Engineer: How does a small helical binder hold a surface where greasy side chains lie among charged ones? That is the problem at this site on a GNAT acetyltransferase domain-containing protein from Salinicoccus.

The target: MLEKLDETDFDEIFKILEEAFPPSERRTKSDQRKLMELEEYTVFGLKESGDLIGIVAEWEGPEYRFVEHFAVDEAYRGNGTGSKLLDDYNGLSGKPVVLEVEPPENDIQKKRIRFYKRNDYHLTEYSYVQPTINADIKGVPLVLMTYPDQLTDDRFLSIKDWLFSTVYNKEKMIK

The starting minibinder: MDEFEGYELSEEVKEFIEYLRELDKKEELTEEEYETIMDFFRKNHKEFPPPLKKLVIRVDNKYQ

Computed backbone of the complex, before any changes:
Amino acid sequence: MLEKLDETDFDEIFKILEEAFPPSERRTKSDQRKLMELEEYTVFGLKESGDLIGIVAEWEGPEYRFVEHFAVDEAYRGNGTGSKLLDDYNGLSGKPVVLEVEPPENDIQKKRIRFYKRNDYHLTEYSYVQPTINADIKGVPLVLMTYPDQLTDDRFLSIKDWLFSTVYNKEKMIK
Amino acid sequence: MDEFEGYELSEEVKEFIEYLRELDKKEELTEEEYETIMDFFRKNHKEFPPPLKKLVIRVDNKYQ
Repeated sequence: MLEKLDETDFDEIFKILEEAFPPSERRTKSDQRKLMELEEYTVFGLKESGDLIGIVAEWEGPEYRFVEHFAVDEAYRGNGTGSKLLDDYNGLSGKPVVLEVEPPENDIQKKRIRFYKRNDYHLTEYSYVQPTINADIKGVPLVLMTYPDQLTDDRFLSIKDWLFSTVYNKEKMIK
Repeated sequence: MDEFEGYELSEEVKEFIEYLRELDKKEELTEEEYETIMDFFRKNHKEFPPPLKKLVIRVDNKYQ
């Protein structure tokens, strides 16, 4: 069962983020801690015998849930843990899900996309360059994937507008 | 053939199309240009014909 994590879980959350994502794909520790205070940002966790083994970091938008980070602790990978985590997350509400992936240019990127496709996510035709979330690191090209349905032009523009004004707006988070 | 032929467009939308066509010639947009596009989109997108939505996406993606 997924549970909503809080500040007491922060060290475990950040450990998973550091292991799973390079600095260009995650926030600084200070910024990540500040996110925990926002109403629209939630980290859901899967625990096994008291250990946090997987997380879904979500921004809840008006029409979509945006998954900023999805990761399973390396020691607990296998046996369908990732698919169970994703399936449990998808079922928390009827609101559709959107996430970003790098274009499938290397084996890691291709494997990540195949994982989401096996779980009924759609790779869309919509892309953009990620705004910088760490001031010292250039943004990368990203493609959207959505669940349970494919994305349309109007919805893409609305989602991108919301992401750029909320998720990628450092001034809003600092204040 | 003009991709907007056959659509009934307000004068405001026609002006927006001309603005987008000028921005489409550029490699990158300024923040002000981006916000101008998105302000108009938020207010008016339900009346946009499909080719205008495609033009907005192409121009909008020049911001960064």

Analyst: All structures and binding effects here are computed, not measured. The binder's helices 2 and 3 meet a helical stretch of the target, where L157, F156 and F164 mix with D153, D154, D161 and K160. Its tail reaches a target strand, S127 to V129.

Engineer: What does the binder swap K53->Q, in helix 3, do?

Analyst: The predicted effect is neutral. Glutamine loses the salt bridge to target D154 and only grazes the site, while binder H45 gains a hydrogen bond to D154, perhaps compensating. The starting design stays.

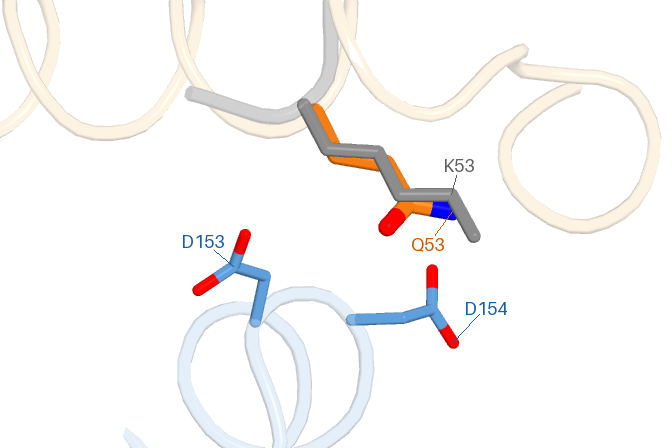
K53->Q beside target D153 and D154, with the old side chain gray, the new one orange and target residues blue. Here and below, any dashes link polar atoms that lie close in one sampled model; the text goes by what most predictions agree on, which may be fewer bonds.

Engineer: And V13->I/K53->L?

Analyst: This mutant is far more likely to bind, by the model, and becomes the working design. Leucine lies against target D153 and D154 as lysine did, without the salt bridge. Position 13, in helix 1, has no lasting target contact either way. Neither swap can be credited alone.

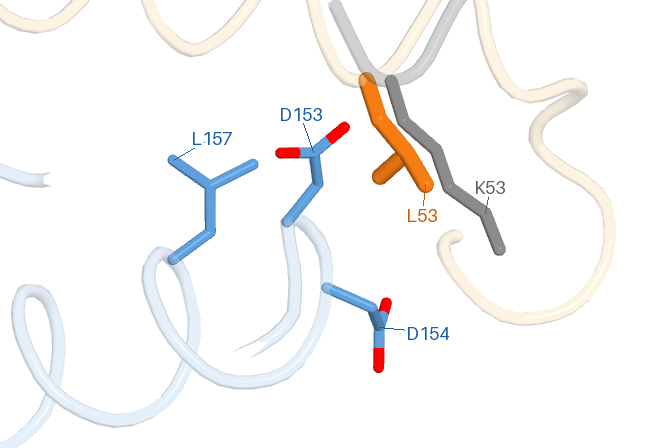
K53->L with target D153, D154 and L157.

Engineer: What about R42->Q/L53->Q?

Analyst: The predicted effect is strongly negative, with no reliable placement of the binder. R42, in helix 2, paired with target D161, and L53 rested against D153 and D154. Removing the charge and the hydrophobic side chain together may be too costly.

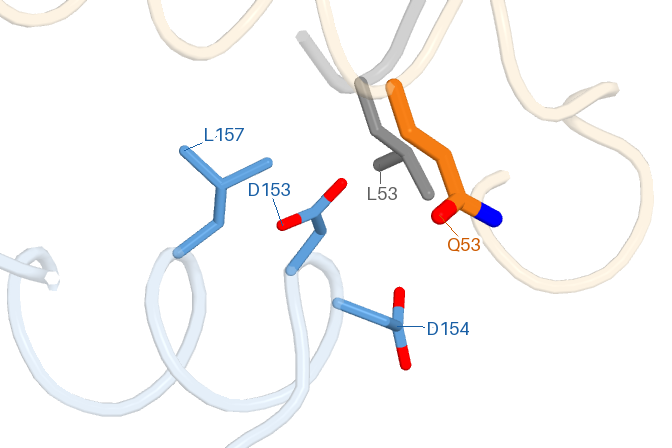
L53->Q with target D153, D154 and L157.

Engineer: How does R42->K/I57->V fare?

Analyst: It is less likely to bind, by the model. Lysine keeps the bridge to target D161, and valine in helix 3 still meets D153, F156 and L157, adding Y126. But binder K54 loses its bridge to target E125, and F41 and L53 lose some packing. The shorter side chains may seat the helices less well.

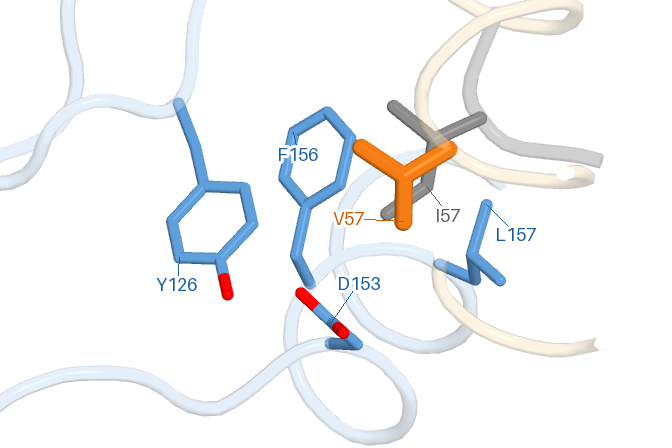
I57->V among target Y126, D153, F156 and L157.

Engineer: And L53->M/Q64->V?

Analyst: Strongly negative, in the prediction. Methionine keeps target D153 and D154 and reaches L157, while the terminal valine brushes V129 as glutamine did. Binder F41 loses target S158, but the contacts hardly explain so large a drop.

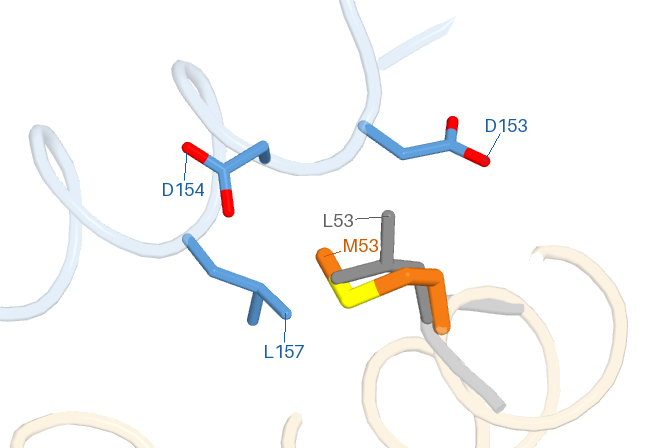
L53->M with target D153, D154 and L157.

Engineer: What happens with F41->V/I57->V?

Analyst: Binding becomes far less likely, by the model, and the complex is uncertain. F41, from helix 2, and I57 both covered target L157. Shrinking both plausibly leaves that leucine poorly buried.

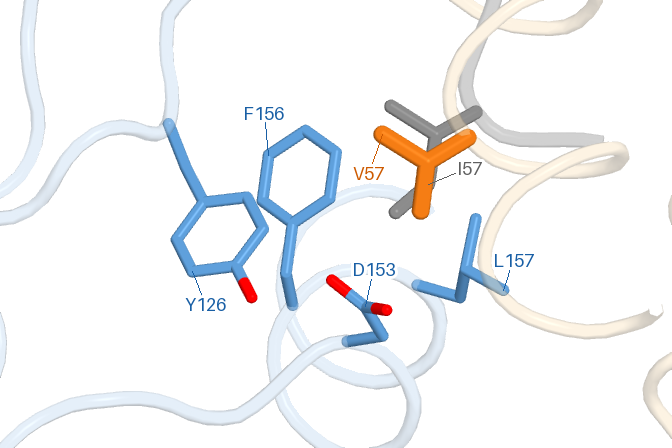
I57->V with target Y126, D153, F156 and L157.

Engineer: What about R42->H alone?

Analyst: The predicted effect is negligible. A hydrogen bond to target D161 replaces the salt bridge, and binder Y34 also bonds to that aspartate. Hydrogen bonding apparently can substitute for charge here. The working design keeps arginine.

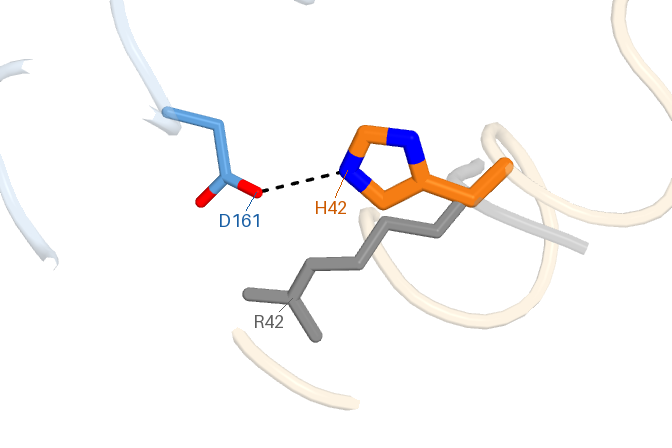
R42->H beside target D161.

Engineer: And E35->Q, in helix 2?

Analyst: The predicted effect is positive, and the swap is carried forward. Neither side chain has a persistent target contact. Removing a negative charge might ease repulsion from this acidic site, but the contacts do not show that.

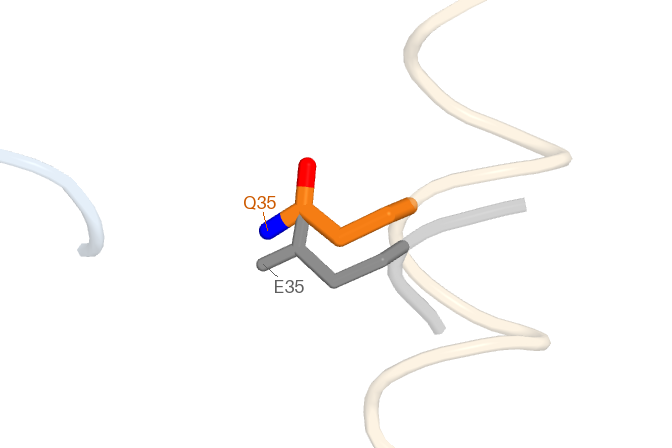
E35->Q, with no target residue close enough to draw.

Engineer: What does V56->N do in helix 3?

Analyst: The mutant is far less likely to bind, by the model, and finds no dependable position. Valine lay against target L157. This lone swap suggests that a polar amide, costly to strip of water, is a poor partner for that leucine.

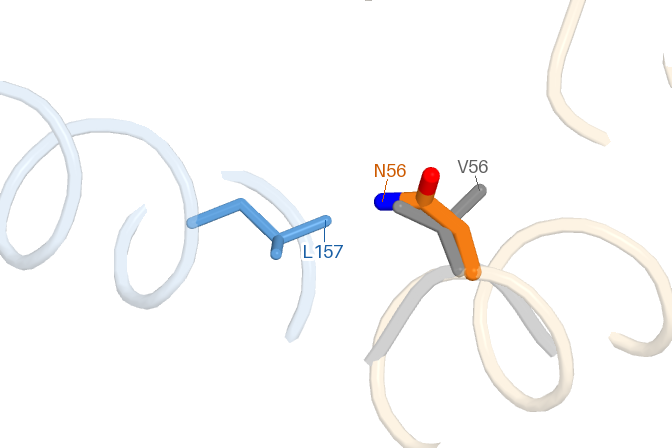
V56->N near target L157, with the mutant laid onto the earlier design's pose.

Engineer: And Y34->F/Y63->W?

Analyst: Here the predicted effect is negative. Both rings, in helix 2 and the tail, now press against target F164, which the tyrosines only skimmed. Meanwhile binder F41 loses target D154, and binder D60 loses L157. Packing gained at the edge may disturb the center.

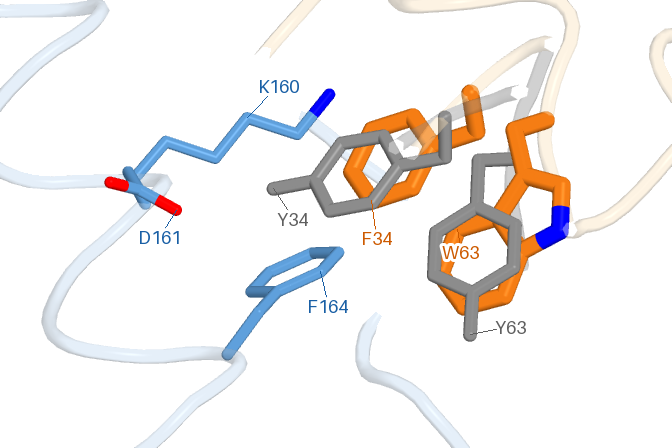
Y34->F/Y63->W with target K160, D161 and F164.

Engineer: How about D39->E/D60->S?

Analyst: The predicted effect is strongly positive, making this the working design. In helix 3, aspartate touched target L157 and formed a salt bridge with K160; serine instead hydrogen-bonds to K160, including through backbone. Binder Y34 gains target F164, and binder N61 gains Y128. A small neutral residue may allow closer seating, though the swap at 39, which makes no steady contact, could contribute.

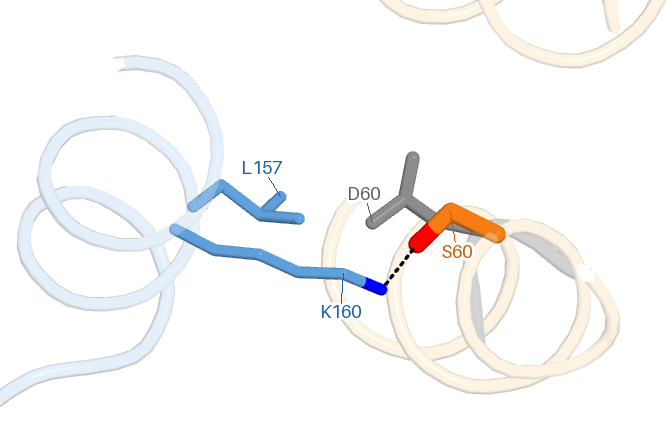
D60->S with target L157 and K160.

Engineer: And V56->L?

Analyst: By the model, it is about equally likely to bind. Leucine keeps the contact with target L157, although binder H45 loses its hydrogen bond to D154. The position seems to tolerate extra bulk that stays hydrophobic. Valine remains.

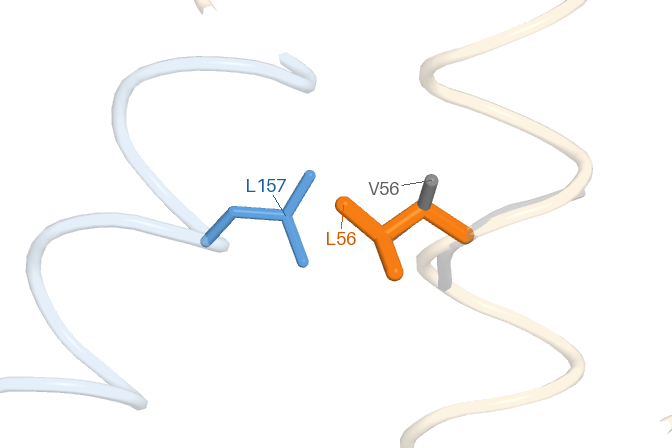
V56->L beside target L157.

Engineer: What about Y34->K/M38->K, both in helix 2?

Analyst: The predicted effect is sharply negative, with no trustworthy arrangement of the complex. Y34 lay against target K160 and F164, and M38 against D161. Lysines might seem suited to a nearby aspartate, but they probably sacrifice packing and may repel K160.

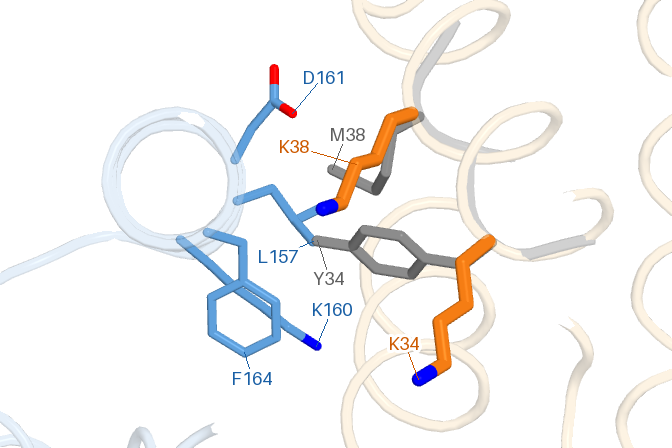
Y34->K/M38->K near target L157, K160, D161 and F164, with the mutant laid onto the earlier design's pose.

Engineer: And R42->K/N61->V?

Analyst: Far less likely to bind, by the model. Lysine retains the bridge to target D161. Valine, at the end of helix 3, touches target F156 and K160, but gives up asparagine's hydrogen bonds to K160 and the S127 backbone, along with the Y128 contact. That lost link to the strand is a plausible cause, though both mutants carrying R42->K fare worse.

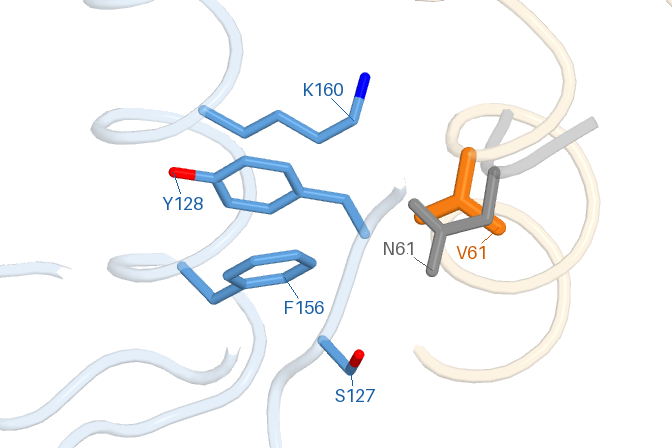
N61->V with target S127, Y128, F156 and K160.

Engineer: What comes of F41->Q/V56->L?

Analyst: A large negative predicted effect, and the binder's placement becomes uncertain. Both original residues met target L157. Since V56->L alone is neutral in this same design, the loss points to F41->Q, which replaces a broad hydrophobic ring with a polar amide.

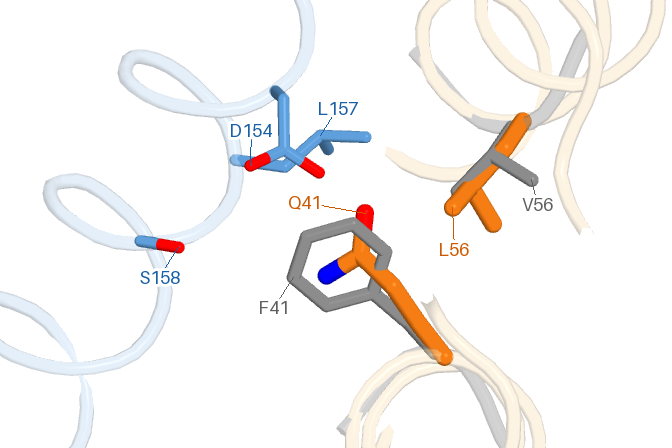
F41->Q/V56->L near target D154, L157 and S158, with the mutant laid onto the earlier design's pose.

Engineer: And M38->V/I57->Q?

Analyst: The model makes binding much less likely and offers no convincing complex. M38 reached target D161, and I57 nestled among Y126, D153, F156 and L157. Valine may be too short and glutamine too polar, but their effects cannot be separated.

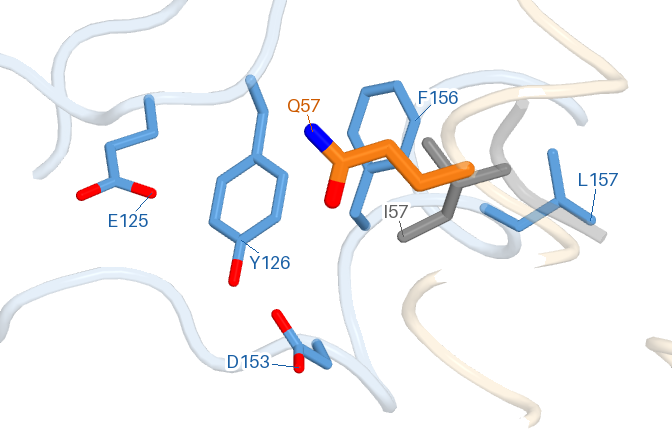
I57->Q with target E125, Y126, D153, F156 and L157.

Engineer: What about I57->T/Q64->I?

Analyst: The predicted effect is negative, and the binder docks differently. Threonine leaves the target's F156 and L157 for E125, S127 and V143, hydrogen-bonding to S127. Residue 64 moves from target V129 to P104, I113 and L123. A weaker hydrophobic anchor or a stickier tail could explain the shift.

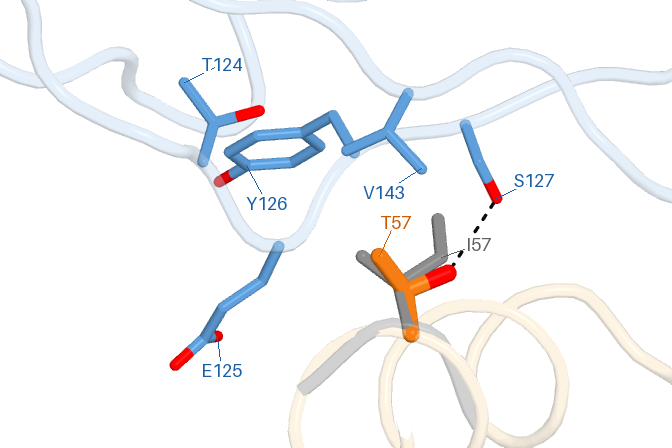
I57->T with target T124, E125, Y126, S127 and V143, with the old binder laid onto the new pose.

Engineer: Which design is best overall?

Analyst: The one carrying V13->I/E35->Q/D39->E/K53->L/D60->S. By the model, it is far more likely to bind than the start, and its interface is confidently predicted.

Its sequence: MDEFEGYELSEEIKEFIEYLRELDKKEELTEEEYQTIMEFFRKNHKEFPPPLLKLVIRVSNKYQ

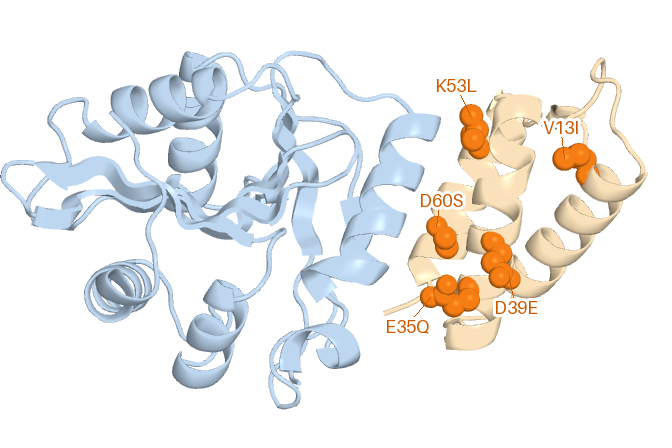
The final complex, with the target pale blue, the binder pale orange and side chains that differ from the start as orange spheres.

Engineer: So what does this target want from a binder?

Analyst: The predictions favor hydrophobic cover for target L157: phenylalanine at binder position 41, valine or leucine at 56 and isoleucine at 57. Around that core, they favor leucine at 53, methionine at 38, and tyrosines at 34 and 63 beside target F164, though much of this evidence comes from paired swaps.

At the polar rim, the favored design has arginine at 42 for target D161, with histidine tolerated, and keeps K54 paired with target E125 and D153. Serine at 60 and asparagine at 61 hydrogen-bond to target K160, the asparagine also reaching the strand. Glutamine is preferred to glutamate at 35, despite making no steady contact.

The predictions argue against polar or smaller residues at 41 and 57, asparagine at 56, lysines at 34 and 38 together, and trading the hydrogen bonds at 61 for hydrophobic contact.